The target was a WYL domain-containing protein from Oceanobacillus.

Target sequence: MYPLLLHSVQQKEKVIMVYIDQQDIITQRTVQVVTIKSDSILAFCYFRKEIRLFHLDQILSVGKSSGRVRYGA

Starting nanobody, numbered sequentially along the chain: QVQLQESGGGLVQAGDSLRLSCAASGRTSSIKEMGWFRQAPGKEREFVAASGRGTYYADSVKGRFTISRNNAKNTVYLQMNSLKPEDTAVYYCVAPLLYTEPGEMDEDLVDYWGQGTQVTVSS

Here is the predicted structure of the unmutated complex.
């Protein structure tokens, strides 16, 4: 998961992120990772056009958004 | 193994209403969210509306379009009121396999696409 997050930061590429919230609800979205912190990330949410914080231990998977084939995660 | 079939498209005049339907078939128990995208000639596909954990609309259609769903029939509807020439597009029924976060449905999240139904609004 970390290599793809780092790639998103370095290349300014969007990723598909599956996230579980505090209510145990699983959702997906496309984001560009802006900053990787020790226990979280800041990511730009394309559709909302805003930066949001996501906790690393709640990120279930990360995949490439270009095409249907996923790298790593 | 999900097929989406749209119906209800057609030619109408500005100010008219039109109701689109989309029936899902196949392994429909895997469908948690259904919605609509559209593509006008020469433009990119754009999100219109979705029904999943709630209902969500693109700003361009809020107040004019209403999405509703009959889960027993695996069918989603788009009621389009006060139609404008700029609403002219091919309308696609869509279904991601996971709930999308409200306001976050990118076409890259969509797993199943219908064939599309043409809506043409003349002035």
């Amino acid at each position: 998961m970390y290599p793809l997050l780092l790639h998103s930061v370095q290349q300014k590429e969007k990723v598909i992120m599956v996230y579980i919230d505090q209510q145990d609800i699983i959702t997906q979205r496309t984001v560009q990772v802006v900053t990787i912190k020790s226990d979280s990330i800041l990511a730009f949410c394309y559709f909302r056009k805003e930066i949001r914080l996501f906790h690393l231990d709640q990120i279930l998977s990360v995949g490439k958004s270009s095409g249907r084939v996923r790298y790593g995660a | 193994q999900v097929q989406l079939q749209e119906s209800g498209g057609g030619l109408v005049q500005a100010g008219d209403s039109l109701r689109l339907s989309c029936a899902a078939s196949g392994r429909t128990s895997s469908i948690k969210e259904m919605g609509w995208f559209r593509q006008a000639p020469g433009k990119e596909r754009e999100f219109v509306a979705a029904s999943g954990r709630g209902t969500y609309y693109a700003d361009s259609v809020k107040g004019r379009f209403t999405i509703s769903r009959n889960n027993a029939k695996n069918t989603v509807y788009l009621q389009m009121n006060s139609l404008k020439p700029e609403d002219t597009a091919v309308y696609y029924c869509v279904a991601p396999l996971l709930y999308t976060e409200p306001g976050e449905m990118d076409e890259d999240l969509v797993d199943y696409w219908g064939q599309g139904t043409q809506v043409t609004v003349s002035s």

All structures and outcomes below came from computation, not from measurement.

The first round made L109->T in the binder's CDR3 loop, where the leucine rested against target I16, Q28, R29 and T30. The mutation was predicted to be deleterious, and the starting design was kept. No reliable binding pose emerged, possibly because the shorter, more polar threonine could not fill the leucine's place.

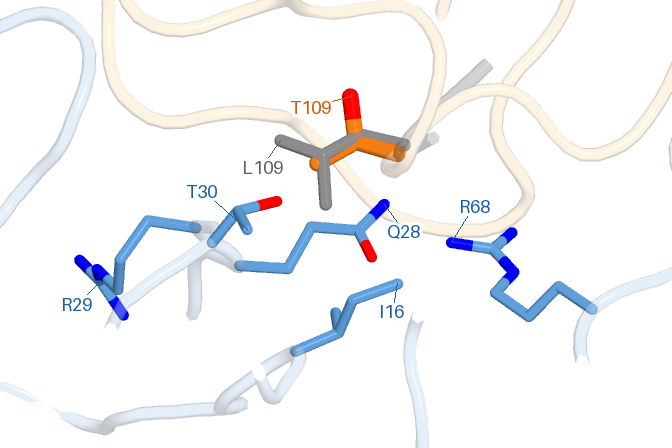
L109->T beside target I16, Q28, R29 and T30, with the old side chain gray, the new one orange and target residues blue. The close-ups each come from a single predicted structure, whose polar contacts are dashed; the discussion ignores those that don't recur across predictions.

Round two combined T100->E + D106->E + D108->N in CDR3. T100 grazed target T27 and Q28, and both aspartates formed salt bridges to target K14, with D106 also hydrogen-bonding to T30 and D108 touching S65. The set was computed to be unfavorable and was dropped. The binder could not be placed confidently, perhaps because charge pairing around K14 was disturbed.

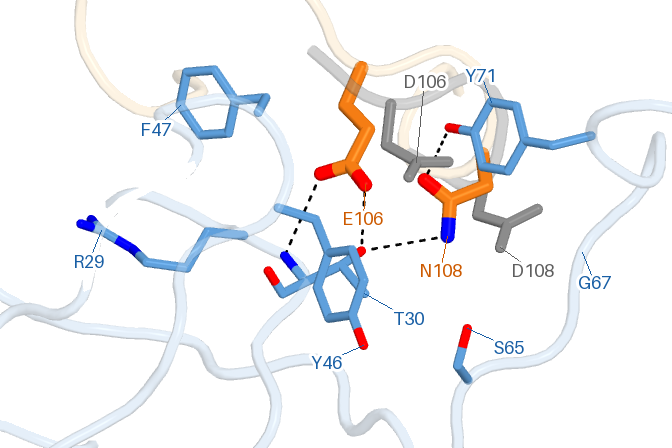
D106->E + D108->N near target T30, Y46, F47 and S65.

Next came P96->D + Y99->S + D106->G. In CDR3, P96 brushed target Q28, Y99 made a backbone-to-backbone hydrogen bond with it, and D106 engaged target K14 and T30. These mutations were expected to reduce affinity and gave no dependable pose. Glycine cannot form a salt bridge, although any of the three could have been responsible.

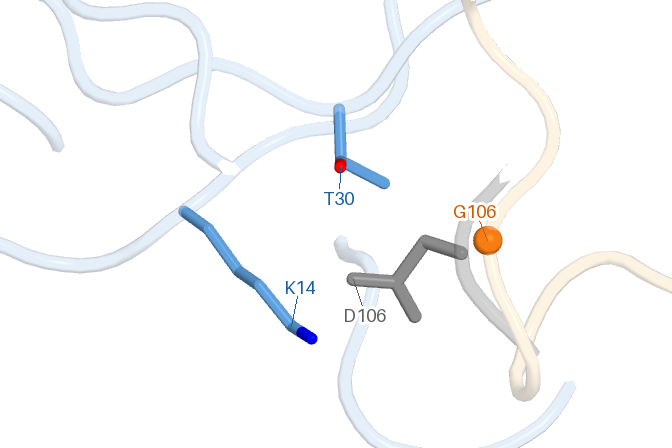
D106->G laid onto the earlier pose, with target K14 and T30.

Round four tried D108->S + L109->N + D111->S, replacing the leucine beside target I16 and the CDR3 aspartates paired with target K14 and R68. The combination was predicted to be damaging. Its placement was uncertain, plausibly because it gave up nonpolar packing and charge attraction together.

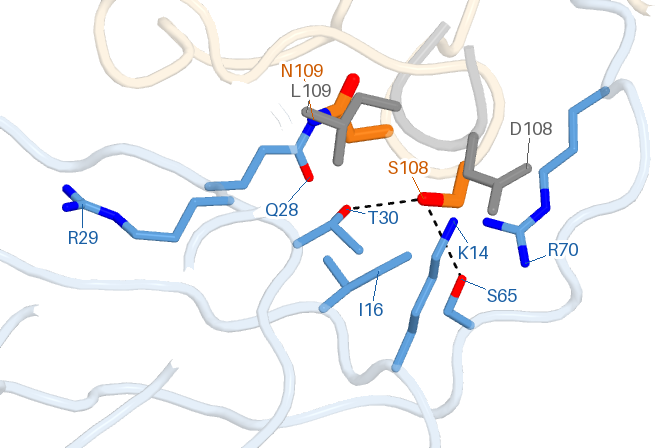
D108->S + L109->N among target K14, I16, T30 and S65.

Still working from the starting design, round five made L109->Q at the contact with target I16 and Q28 to T30. It was computed to be unfavorable, with no convincing pose. Glutamine has more reach than threonine, which suggested that length could not substitute for leucine's nonpolar character and shape.

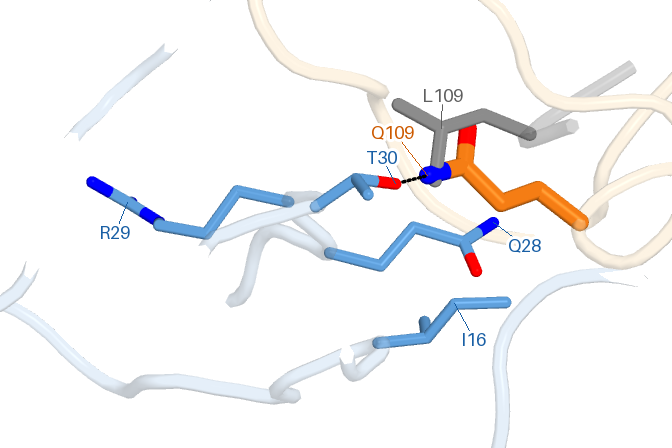
L109->Q with target I16, Q28, R29 and T30.

In round six, E104->D shortened a CDR3 side chain that lay against target R29 and R48 and formed a salt bridge with R48. The change was predicted to be neutral and was not adopted. The aspartate leaned on target F47 instead, so that salt bridge appeared dispensable, or else the new contact made up for it.

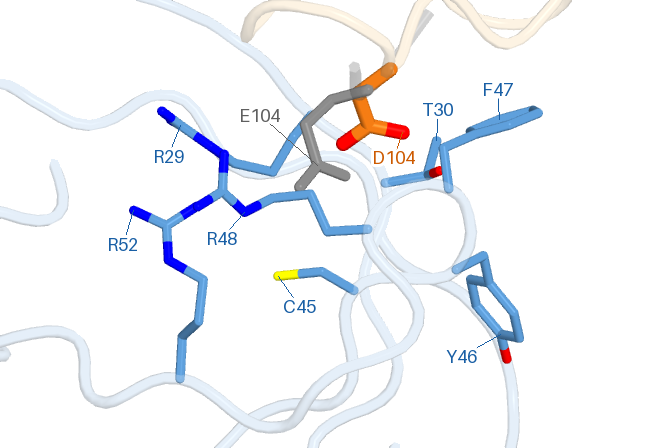
E104->D near target R29, F47, R48 and R52.

Round seven introduced E101->K + G103->I + D111->E. In CDR3, E101 bonded backbone to backbone with target Q28 and formed salt bridges to R29 and R52. G103 skimmed target F47 and R48, and D111 paired with target R68. The variant was expected to reduce affinity and lacked a reliable pose. Repulsion between the lysine and the arginines was one likely contributor.

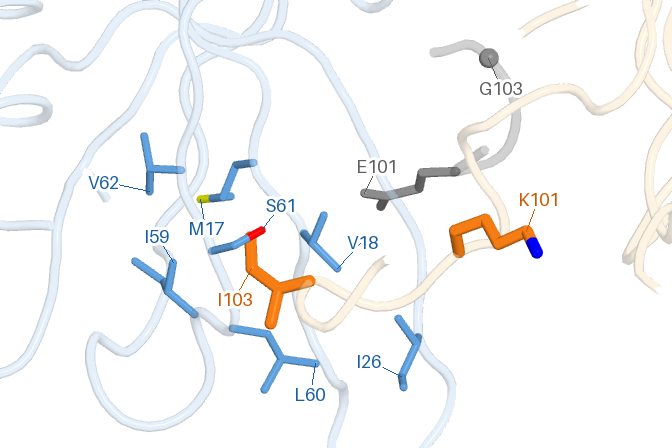
E101->K + G103->I laid onto the earlier pose, with target M17, V18, I26 and L60.

Round eight made L98->N + T100->Q + E101->Q. L98, also in CDR3, sat against target V18 and Q28, T100 lightly touched target T27 and Q28, and E101 paired with target R29 and R52. The result was predicted to be deleterious. New contacts could not be assigned, but losing both a hydrophobic side chain and a negative charge offered a plausible explanation.

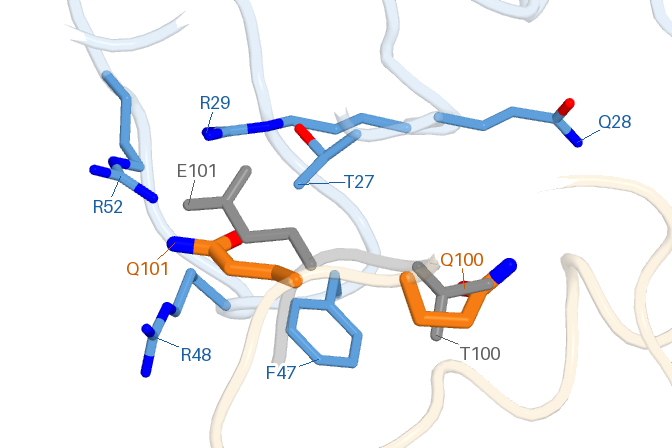
T100->Q + E101->Q beside target T27, Q28, R29 and R52.

E101->N + D106->L + V110->Y followed, replacing the acidic partners of target R29, R52 and K14, along with a CDR3 valine that had no lasting target contact. This set was computed to be unfavorable, leaving the pose unresolved. The missing charges may have mattered, though the added bulk was not tested separately.

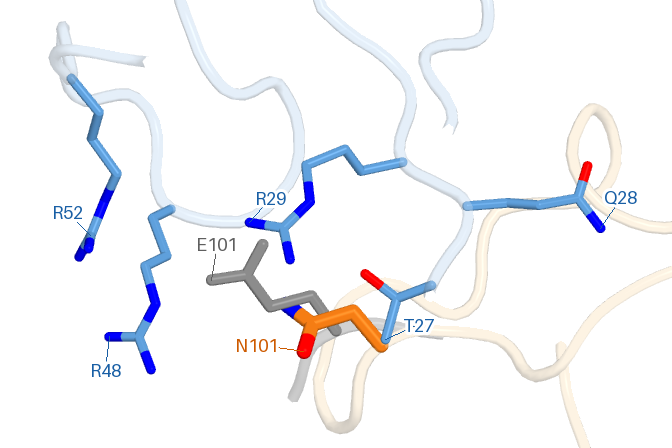
E101->N with target Q28, R29, R48 and R52.

Round ten tested P102->D, at a CDR3 proline whose backbone hydrogen-bonded to target R48. It was predicted to be damaging, and no trustworthy pose was found. An acid near arginines might seem attractive, but proline's rigid ring may have been needed to shape the loop.

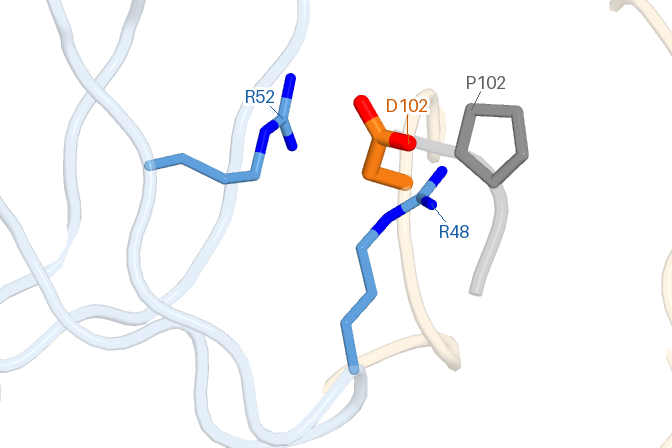
P102->D laid onto the earlier pose, beside target R48 and R52.

In round eleven, T100->V + D108->H + D111->V altered a faint contact with target T27 and Q28 and the salt-bridge partners of target K14 and R68. The mutations were expected to reduce affinity. The binder had no clear placement, perhaps because less negative charge suited this basic surface poorly.

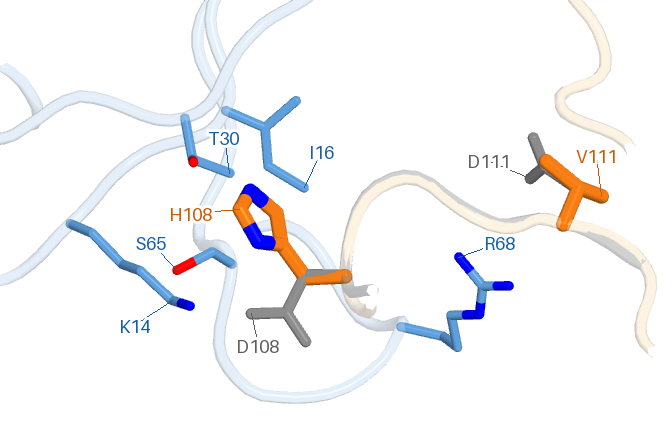
D108->H + D111->V overlaid on the earlier pose, with target K14, S65 and R68.

Round twelve brought E101->I + G103->R + D106->G. The two acids had paired with target R29, R52 and K14, while the glycine just reached target F47 and R48. The trio was computed to be unfavorable and yielded no dependable pose. Removing acids while adding an arginine near R48 probably spoiled the charge match.

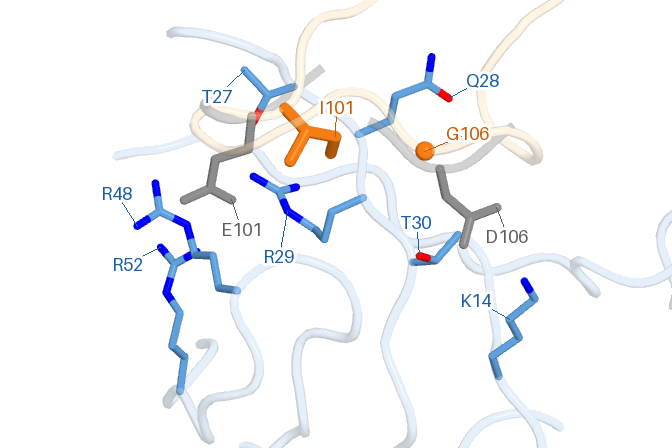
E101->I + D106->G overlaid on the earlier pose, with target K14, R29, T30 and R52.

Round thirteen made T100->L + L109->D + D111->F, changing the threonine near target T27, the leucine against target I16 and the partner of target R68. The variant was predicted to be deleterious, with its pose in doubt. Putting a charge in the leucine's packing site could have been costly, although that effect was not isolated.

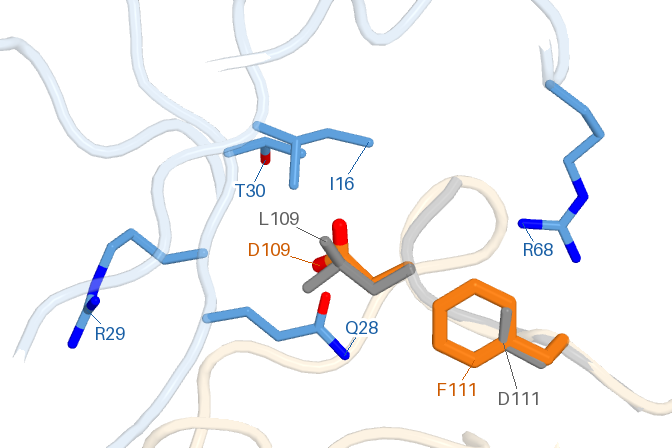
L109->D + D111->F laid onto the earlier pose, near target I16, T30 and R68.

In round fourteen, T100->I + D108->W + D111->S replaced the same lightly touching threonine and the aspartates facing target K14 and R68. This was expected to reduce affinity. No reliable contacts could be read, but the result was consistent with the other sets that removed both aspartates.

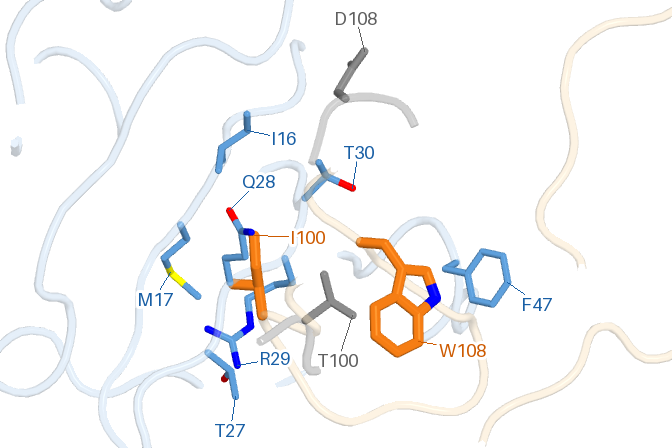
T100->I + D108->W with target I16, T27, Q28 and T30.

Round fifteen tried L109->Y, putting an aromatic ring where leucine met target I16 and Q28 to T30. It was predicted to be damaging, so the starting sequence remained the best design so far. As with threonine and glutamine, no convincing pose appeared, suggesting that the site favored leucine's size and shape as well as its hydrophobicity.

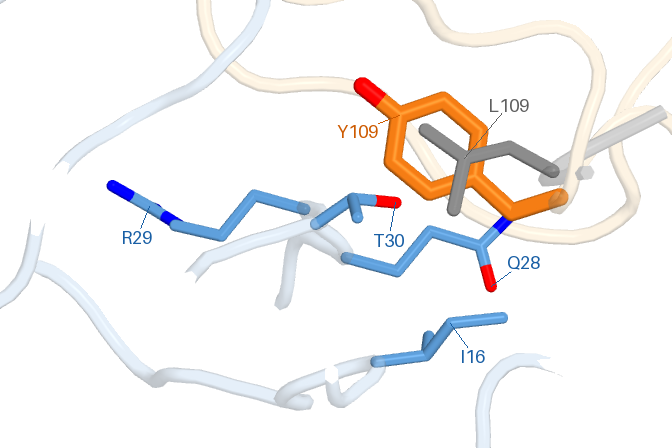
L109->Y beside target I16, Q28, R29 and T30.

Round sixteen made R53->L in CDR2, where the arginine lay against target I25. The mutation was predicted to be strongly beneficial, and the variant became the best design so far. Leucine kept the I25 contact, while the backbone hydrogen bond from binder P102 to target R48 disappeared. These contacts alone did not explain so large a gain. A nonpolar side chain probably suited the isoleucine better, and shedding a positive charge may have helped near a basic surface.

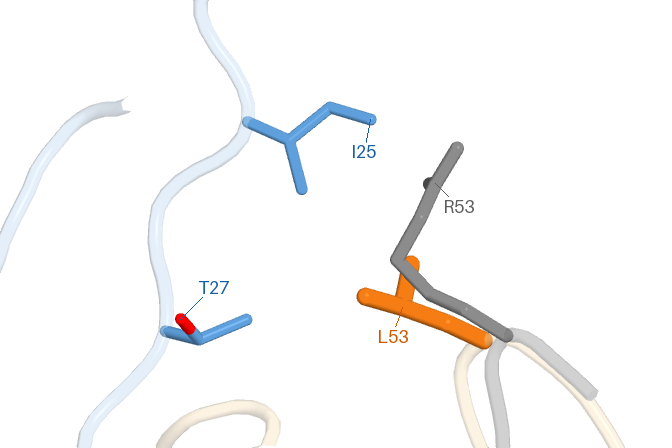
R53->L with target I25 and T27.

With L53 carried forward, round seventeen added P96->F + L98->I + E101->D. P96 grazed target Q28, L98 rested on target V18 and Q28, and E101 now paired with target R48 as well as R29 and R52. The set was expected to enhance affinity and was kept. F96 still only brushed Q28, while I98 retained the leucine's contacts and added target T27. D101 preserved the glutamate's backbone bond and salt bridges, and binder P102 regained its bond to R48. The loop may have fitted more closely while keeping its charge, but no single mutation could be credited.

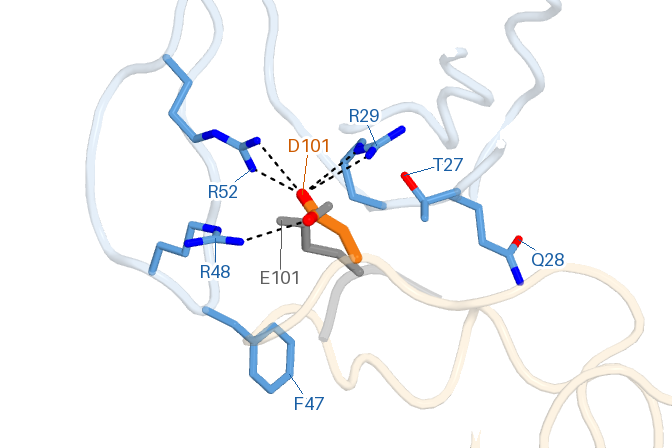
E101->D among target Q28, R29, R48 and R52.

The best design overall carried R53->L + P96->F + L98->I + E101->D. It was computed to be far more favorable than the start, with moderate confidence in its predicted interface.

Final sequence: QVQLQESGGGLVQAGDSLRLSCAASGRTSSIKEMGWFRQAPGKEREFVAASGLGTYYADSVKGRFTISRNNAKNTVYLQMNSLKPEDTAVYYCVAFLIYTDPGEMDEDLVDYWGQGTQVTVSS

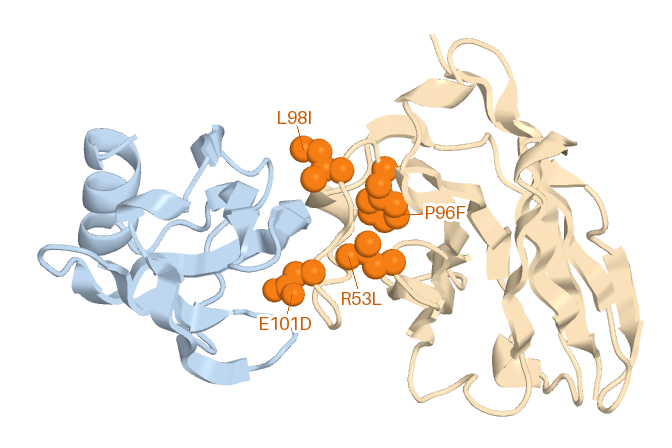
The whole final complex, with the target pale blue, the binder pale orange and the side chains that differ from the start as orange spheres.

Taken together, the predictions favored an acidic CDR3 lying along the target strand around Q28, held by backbone hydrogen bonds involving binder positions 98, 99, 101 and 109. Aliphatic side chains supplied much of the packing: leucine at 53 against target I25, isoleucine at 98 against target V18 and T27, and leucine at 109 against target I16 and Q28 to T30. Single mutations gave the clearest support for L53, L109 and the proline at 102.

Around that core, the favored design paired binder D101 with target R29, R48 and R52, binder D106 and D108 with target K14, and framework E44 with target R70. Position 104 accepted either acid, and the starting salt bridge from binder D111 was not among the final contacts. The predictions argued against an arginine at 53, a polar or bulky replacement at 109, and an aspartate at 102. They also disfavored removing or reversing the loop's negative charges, although that evidence came only from combined mutations.